Designing a minibinder for an antibiotic biosynthesis monooxygenase

A tryptophan stands out on a largely helical patch of the target, an antibiotic biosynthesis monooxygenase from Streptomycetaceae. All structures here are computed, and every verdict on binding is a prediction drawn from a modelled interface, not a measurement.

The target sequence is: MSVQATNTFHTKPGRAGELISTLRRVLPDTLTHGGCEEIRLWRDQDDEDRVVSITRWTTRGDYESYLTWREGTGDTAMFRELLTEDMEVRYYDEVFTAEA

The starting binder, 94 residues long, is: SSKKEKKALAKKLKKKGFSPAIIKAIVEPEEDKEEAIPYLKQRLKNHKAYYNKQMAKLNAAGGGASEEAKKKLHAQHKKTMEFLEARLEVALAQ

Co-folded model of the target and the binder:
């Protein structure tokens, strides 16, 4: 069905707020890219310098196309200076869901 | 007036197929207009350059196989430009 993609950002000490501000400016047009169904941005409660985007896509290929587009437009460069390491991307299938 | 202009823009964007979430992001921006305007102008420039570069690559590759890729690229580019131009329009109207 849909694919969940996580993209984890490890920021330089004290720079997570800056990253979050940048992502909030850039990410909304992600919804205009083919296949994007949902965007959530989360900050780790125990590591204030760790931020993760959790997005849902029709296919993994759609997310990979999106990442290529983001890199090619230069948008990714706005994030990279704030980071201590490369972004980590992982892909998940939903195996079970329940609602309260 | 400003509220009427935002409602008119929202209606226009809905007709173009934008979701309620995207429309809200356009008409109710979180950033200061002084920060947004140079940022949006730079993004418009960069995205136009990206589109032109990718289209040139597809044209150079030739053949019918690239026609579907060109259509997808154009549709994506059109949506992105409409989003960014609408964002800039709101920022300039403030």

Each variant is made from, and compared with, the best design so far, called the incumbent. Replacements are always in the binder.

Binder Tyr39 rests on target Arg25, Val26 and Met78, and Phe83 on target Pro28 and Asp29. What is the expected outcome of Tyr39→Trp with Phe83→Lys?

Result: Probably much weaker binding, with no reliable pose. One or both original rings may be needed for a close fit.

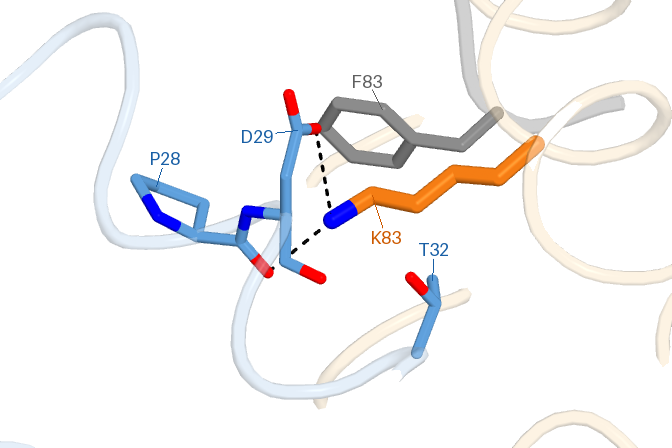
Phe83→Lys near target Pro28 and Asp29, with the old side chain gray, the new one orange and target residues blue. These views use one predicted model apiece and draw its polar contacts as dashes; the text counts only contacts that most of the models share.

Binder Tyr50 and Thr80 both touch target Trp69, while Phe18 and Asn46 graze the site. Is a variant with Phe18→Val, Asn46→Ser, Tyr50→Asn and Thr80→Trp stronger or weaker?

Result: A weaker binder is predicted, and its placement is uncertain. Disturbed packing around target Trp69 is one possible cause.

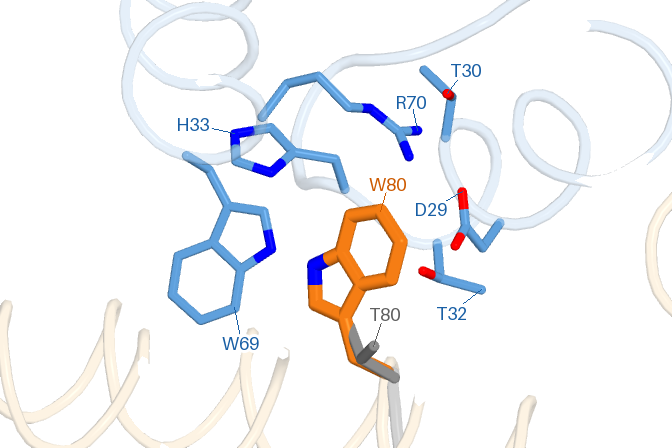
Thr80→Trp near target Thr32, His33 and Trp69.

Binder Ala25 and Glu31 just reach target Pro28 and Arg25, respectively. Would binding be better or worse after Ala25→Arg and Glu31→Asp?

Result: Neither; it is predicted to be similar, so the incumbent stays. The new arginine lies against target Pro28, with no evident net benefit.

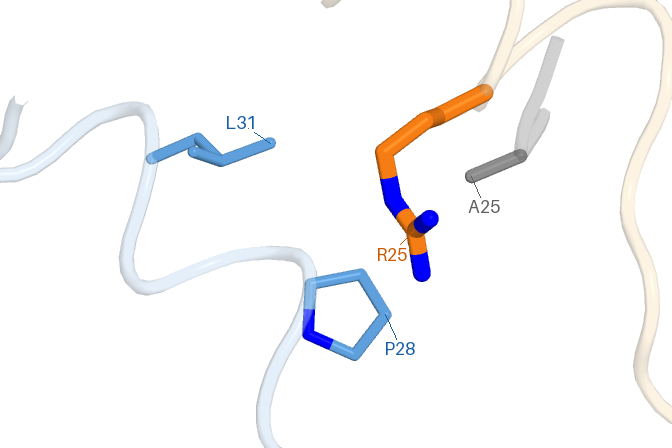
Ala25→Arg near target Pro28 and Leu31.

Binder Arg43 forms salt bridges with target Asp29 and Asp75, and Tyr50 covers target Trp69, Gly72 and Thr73. What should we expect from Arg43→Ser and Tyr50→Phe, plus the peripheral Ala25→His and Glu31→Leu?

Result: Diminished predicted binding, without a dependable pose. Serine may be too short to reach the aspartates, though any of the four could be responsible.

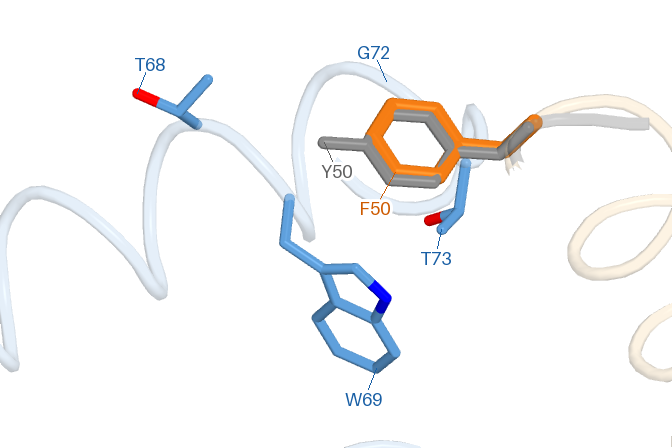
Tyr50→Phe near target Trp69, Gly72 and Thr73.

Binder Arg43 also lies near the like-charged target Arg70, while His47 touches target Trp69 and Thr73 and hydrogen-bonds to Asp75. Do Arg43→Gln and His47→Gln make a stronger binder or a weaker one?

Result: A stronger one, as modelled, and it becomes the incumbent. Gln47 hydrogen-bonds to target Trp69, while Gln43 makes little contact. Binder Tyr39 gains a hydrogen bond to target Asp75, and Glu35 a salt bridge to target Arg25. Together these may outweigh the lost bridges.

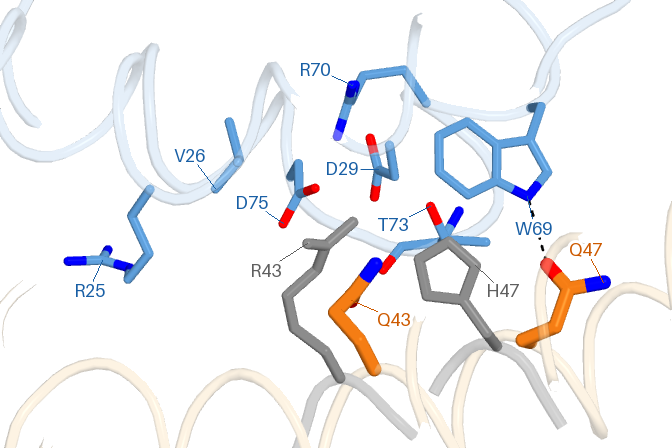
Arg43→Gln and His47→Gln near target Asp29, Trp69 and Asp75.

Alongside those bonds from Tyr39 and Gln47, binder Arg87 hydrogen-bonds to the backbone of target Arg25. Would binding improve or worsen after Tyr39→Lys, Gln43→His, Gln47→Trp and Arg87→Tyr?

Result: It is predicted to worsen greatly, and no convincing complex forms. Replacing three hydrogen-bonding side chains at once is a plausible cause.

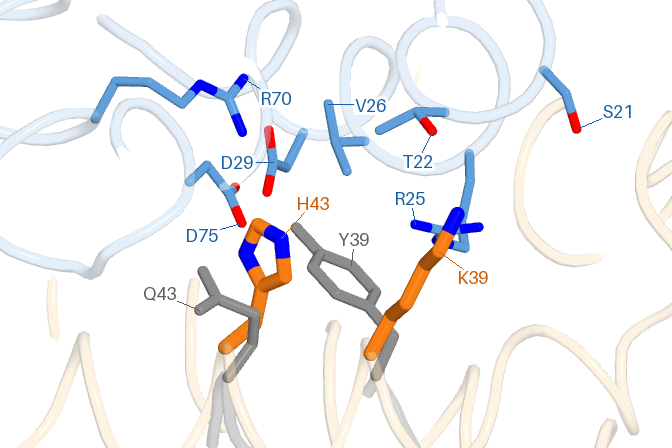
Tyr39→Lys and Gln43→His, laid onto the earlier design's pose, near target Arg25, Asp29 and Asp75.

Binder Phe83 covers target Pro28, Asp29 and Thr32, Ala25 also meets that proline, and Ala36 and Leu84 skim the surface. What is expected of Ala25→Ser, Ala36→Ser, Phe83→Tyr and Leu84→Trp?

Result: Probably much diminished binding, with no settled pose. The larger side chains may crowd target Asp29.

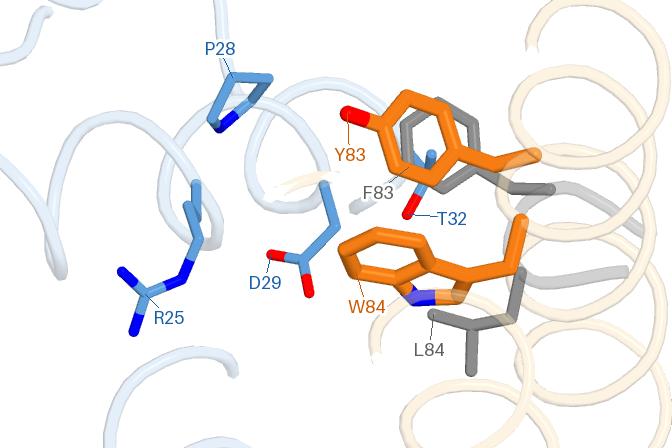
Phe83→Tyr and Leu84→Trp near target Pro28, Asp29 and Thr32.

Ile22, in the binder's second helix, sits against target Leu31 and Thr32. Is the Ile22→Met variant stronger or weaker?

Result: Far stronger by prediction, and it is carried forward. Methionine touches the same residues, but its flexible, unbranched chain may let the helix settle better. Binder Ala21 now meets target Leu31, and Glu31 takes over from Glu30 in pairing with target Arg24.

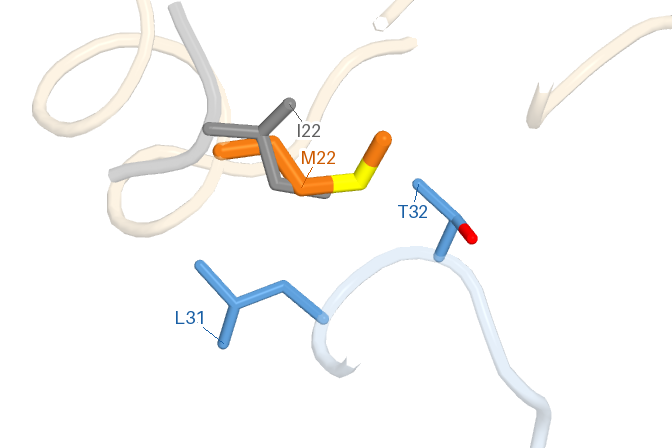
Ile22→Met near target Leu31 and Thr32.

Nearby, binder Ala25 only brushes target Pro28 and Leu31. Would binding be better or worse after Ala25→Leu?

Result: Worse, the model suggests. Leucine reaches target Pro28, but binder Ala21 loses target Leu31, perhaps a poor trade. Size alone is an unlikely explanation, given the earlier tolerance of arginine.

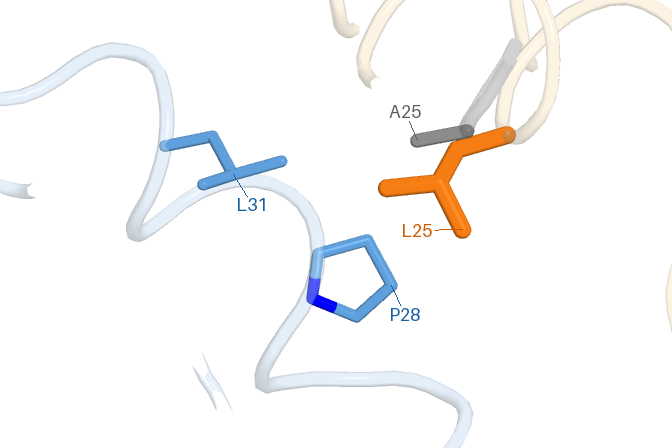
Ala25→Leu near target Pro28 and Leu31.

Gln76, in the binder's fourth helix, hydrogen-bonds to the backbone of target Thr32 and leans on His33. What is the expected outcome of Gln76→Asn?

Result: A large predicted loss of binding. Asparagine loses both contacts and merely grazes target Gly34. With one carbon fewer, its amide seemingly falls short.

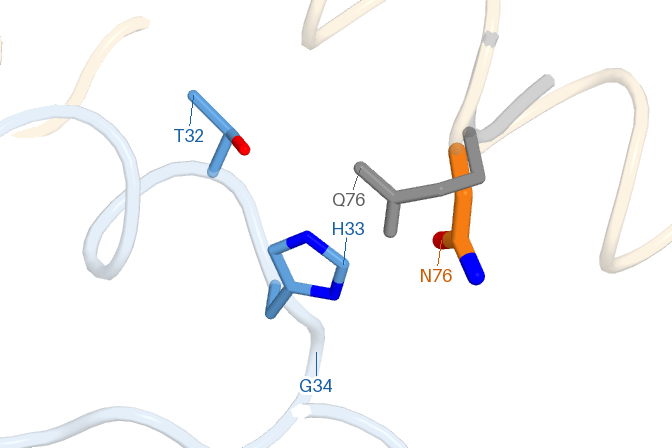
Gln76→Asn near target Thr32, His33 and Gly34.

Binder Met22 covers target Leu31 and Thr32, and Thr80 hydrogen-bonds to the latter. Do Met22→Gln and Thr80→Leu give a stronger binder or a weaker one?

Result: A much weaker one is predicted. Gln22 bonds to the backbone of target Leu31, and Leu80 touches target Asp29, Thr32 and Trp69. These contacts apparently cannot make up for losing the nonpolar methionine, the threonine hydroxyl, or both.

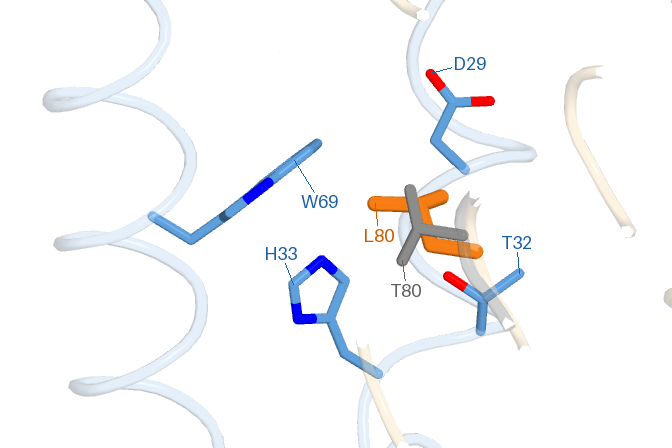
Thr80→Leu near target Asp29, Thr32 and Trp69.

Glu35, in the binder's third helix, currently lies against target Arg25 without a salt bridge. Would binding be better or worse after Glu35→Pro?

Result: Neither; computed binding is similar and the incumbent stays. Proline keeps the packing, which may suffice here.

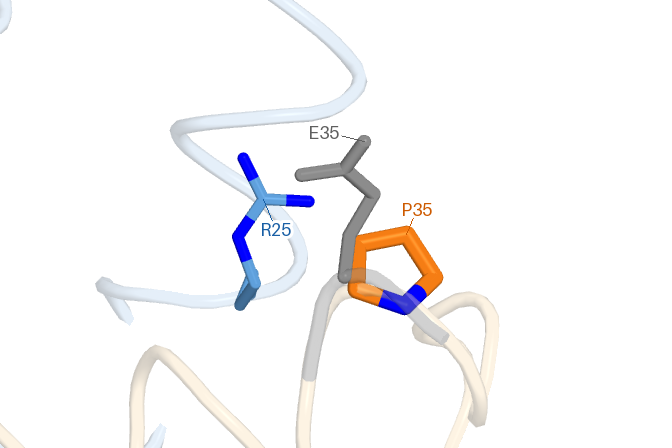
Glu35→Pro beside target Arg25.

Binder Ala36 scarcely reaches target Arg25. What should we expect from Ala36→Phe?

Result: Much poorer predicted binding. The ring lands on that arginine, but binder Glu35 loses contact with it, and Glu31 loses its bridge to target Arg24. The added bulk seems to displace useful neighbours.

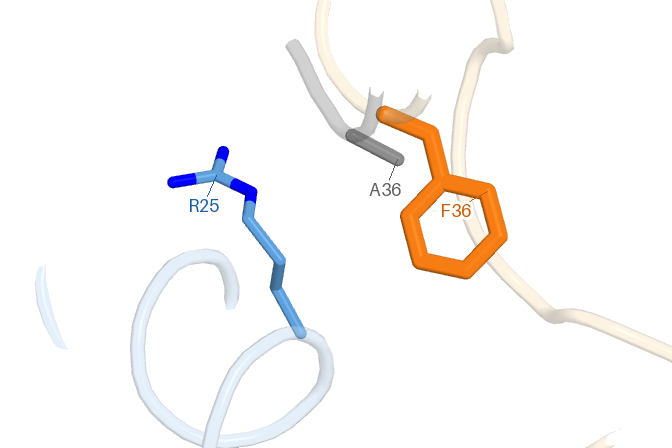
Ala36→Phe beside target Arg25.

Binder Gln43 now hydrogen-bonds to target Asp75 and Leu84 touches target Asp29, while Phe18 and Ala93 make no lasting contact. Is a variant with Phe18→Leu, Gln43→Lys, Leu84→Gln and Ala93→Ile stronger or weaker?

Result: Stronger, as predicted, and all four enter the incumbent. Lys43 bridges target Asp29 and Asp75, touches Trp69 and hydrogen-bonds to Thr73, despite nearby Arg70. Gln84 hydrogen-bonds to target Asp29. Better partners for the acidic pair probably help, though no replacement is tested alone.

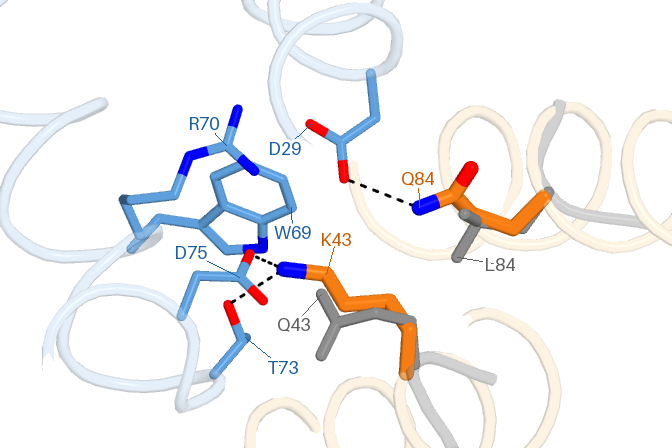
Gln43→Lys and Leu84→Gln near target Asp29, Trp69 and Asp75.

Binder Ala21 touches target Leu31, Glu30 grazes target Arg24, Tyr50 covers target Trp69, and Gln84 bonds to target Asp29. Would binding improve or worsen after Ala21→Pro, Glu30→Lys, Tyr50→Asp and Gln84→Arg?

Result: It worsens sharply in the model. Arg84 forms a salt bridge with target Asp29, but Asp50 loses contact, Pro21 hardly touches, and binder Tyr39 leaves target Asp75 and Met78. Lost packing likely outweighs the added charge pairing.

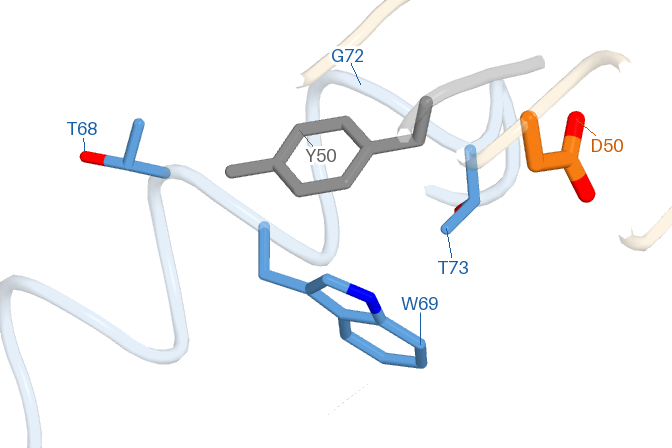
Tyr50→Asp near target Trp69, Gly72 and Thr73.

Binder Lys57 has no stable target contact, while Lys79 rests on target Thr32. What is expected of Lys57→Ala with Lys79→Arg?

Result: Probably unchanged binding, and neither is kept. Arg79 adds a hydrogen bond to the backbone of target Thr32, without a predicted gain.

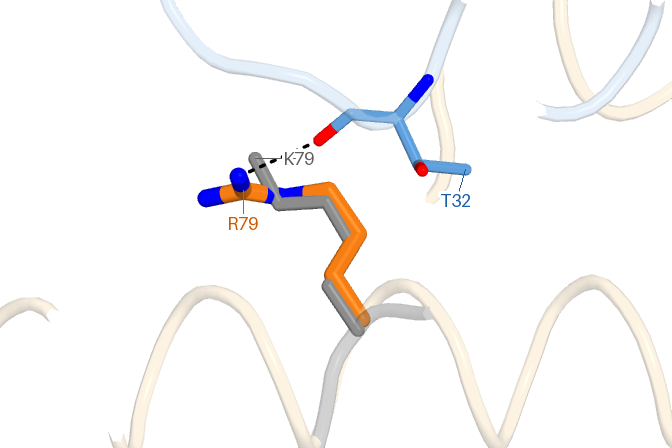
Lys79→Arg beside target Thr32.

Binder Tyr39 and Lys43 share target Asp75, Tyr50 covers target Trp69, and Ala25 brushes target Leu31. Do Ala25→Leu, Tyr39→His, Lys43→Gln and Tyr50→Phe strengthen or weaken the binder?

Result: They greatly weaken predicted binding. Phe50 preserves the ring contacts and Leu25 adds packing, but His39 retains only target Arg25, and Gln43 offers just a hydrogen bond to target Asp29. The losses around the aspartates are the likeliest cause.

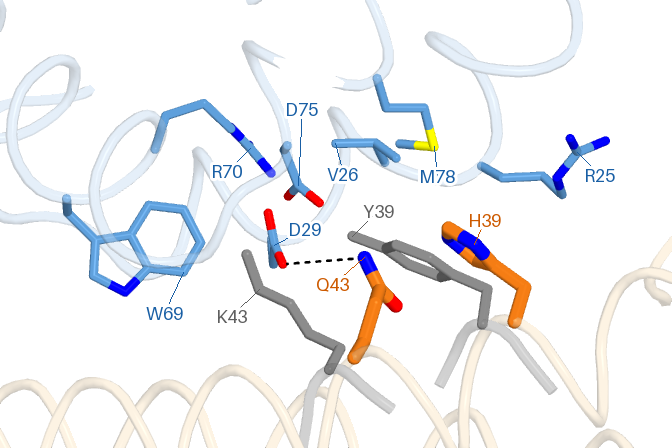
Tyr39→His and Lys43→Gln near target Arg25, Asp29 and Asp75.

Binder Glu35 now both touches and forms a salt bridge with target Arg25, and Lys79 still rests on target Thr32. Would binding be better or worse after Glu35→Pro and Lys79→Arg?

Result: Far worse by prediction, although each appears in an earlier neutral variant. Pro35 keeps its packing but cannot pair charges, Arg79 barely reaches target Thr32, and packing on both target aspartates loosens. A replacement's cost apparently depends on the surrounding design.

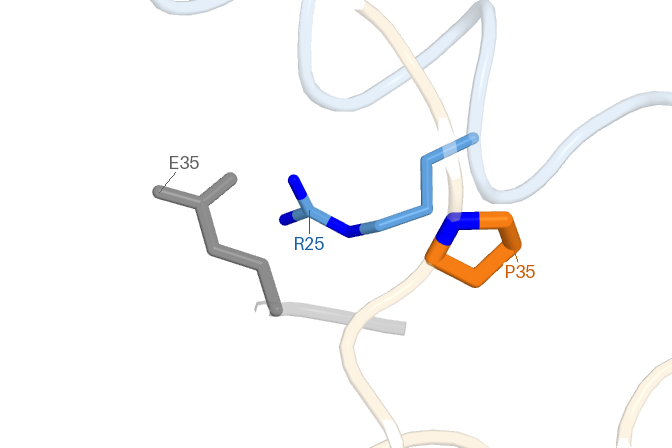
Glu35→Pro beside target Arg25, with the old binder laid onto the new pose.

The best design carries Phe18→Leu, Ile22→Met, Arg43→Lys, His47→Gln, Leu84→Gln and Ala93→Ile. It is predicted to bind far better than the start, with a confidently modelled interface.

Its sequence is: SSKKEKKALAKKLKKKGLSPAMIKAIVEPEEDKEEAIPYLKQKLKNQKAYYNKQMAKLNAAGGGASEEAKKKLHAQHKKTMEFQEARLEVALIQ

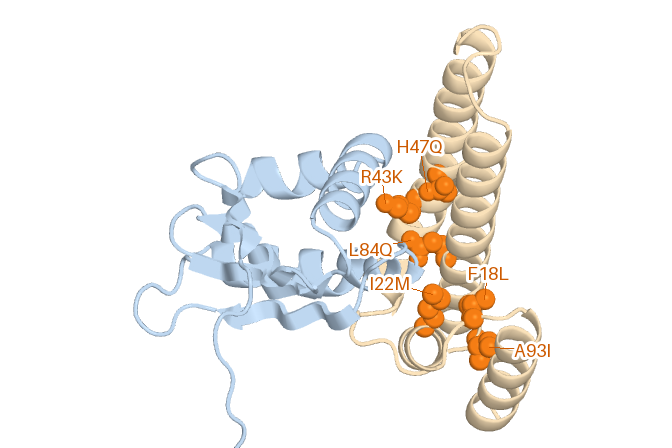
The final complex, with the target pale blue, the binder pale orange and side chains that differ from the start as orange spheres.

What, then, does this target want? The clearest predictions, from single replacements, favor methionine at binder position 22 against target Leu31 and Thr32, glutamine at 76 to reach the target backbone, and a small residue at 36. Grouped replacements suggest meeting target Asp29 and Asp75 with binder Tyr39, Lys43 and Gln84, and surrounding target Trp69 with binder Gln47, Thr80 and an aromatic ring at 50. They also support binder Phe83 over target Pro28, and binder Glu35 beside target Arg25.

The predictions disfavor shortening binder position 76, placing phenylalanine at 36 or leucine at 25, and giving up the ring contacts at 39, 50 and 83. Judge each new contact together with what its neighbours lose.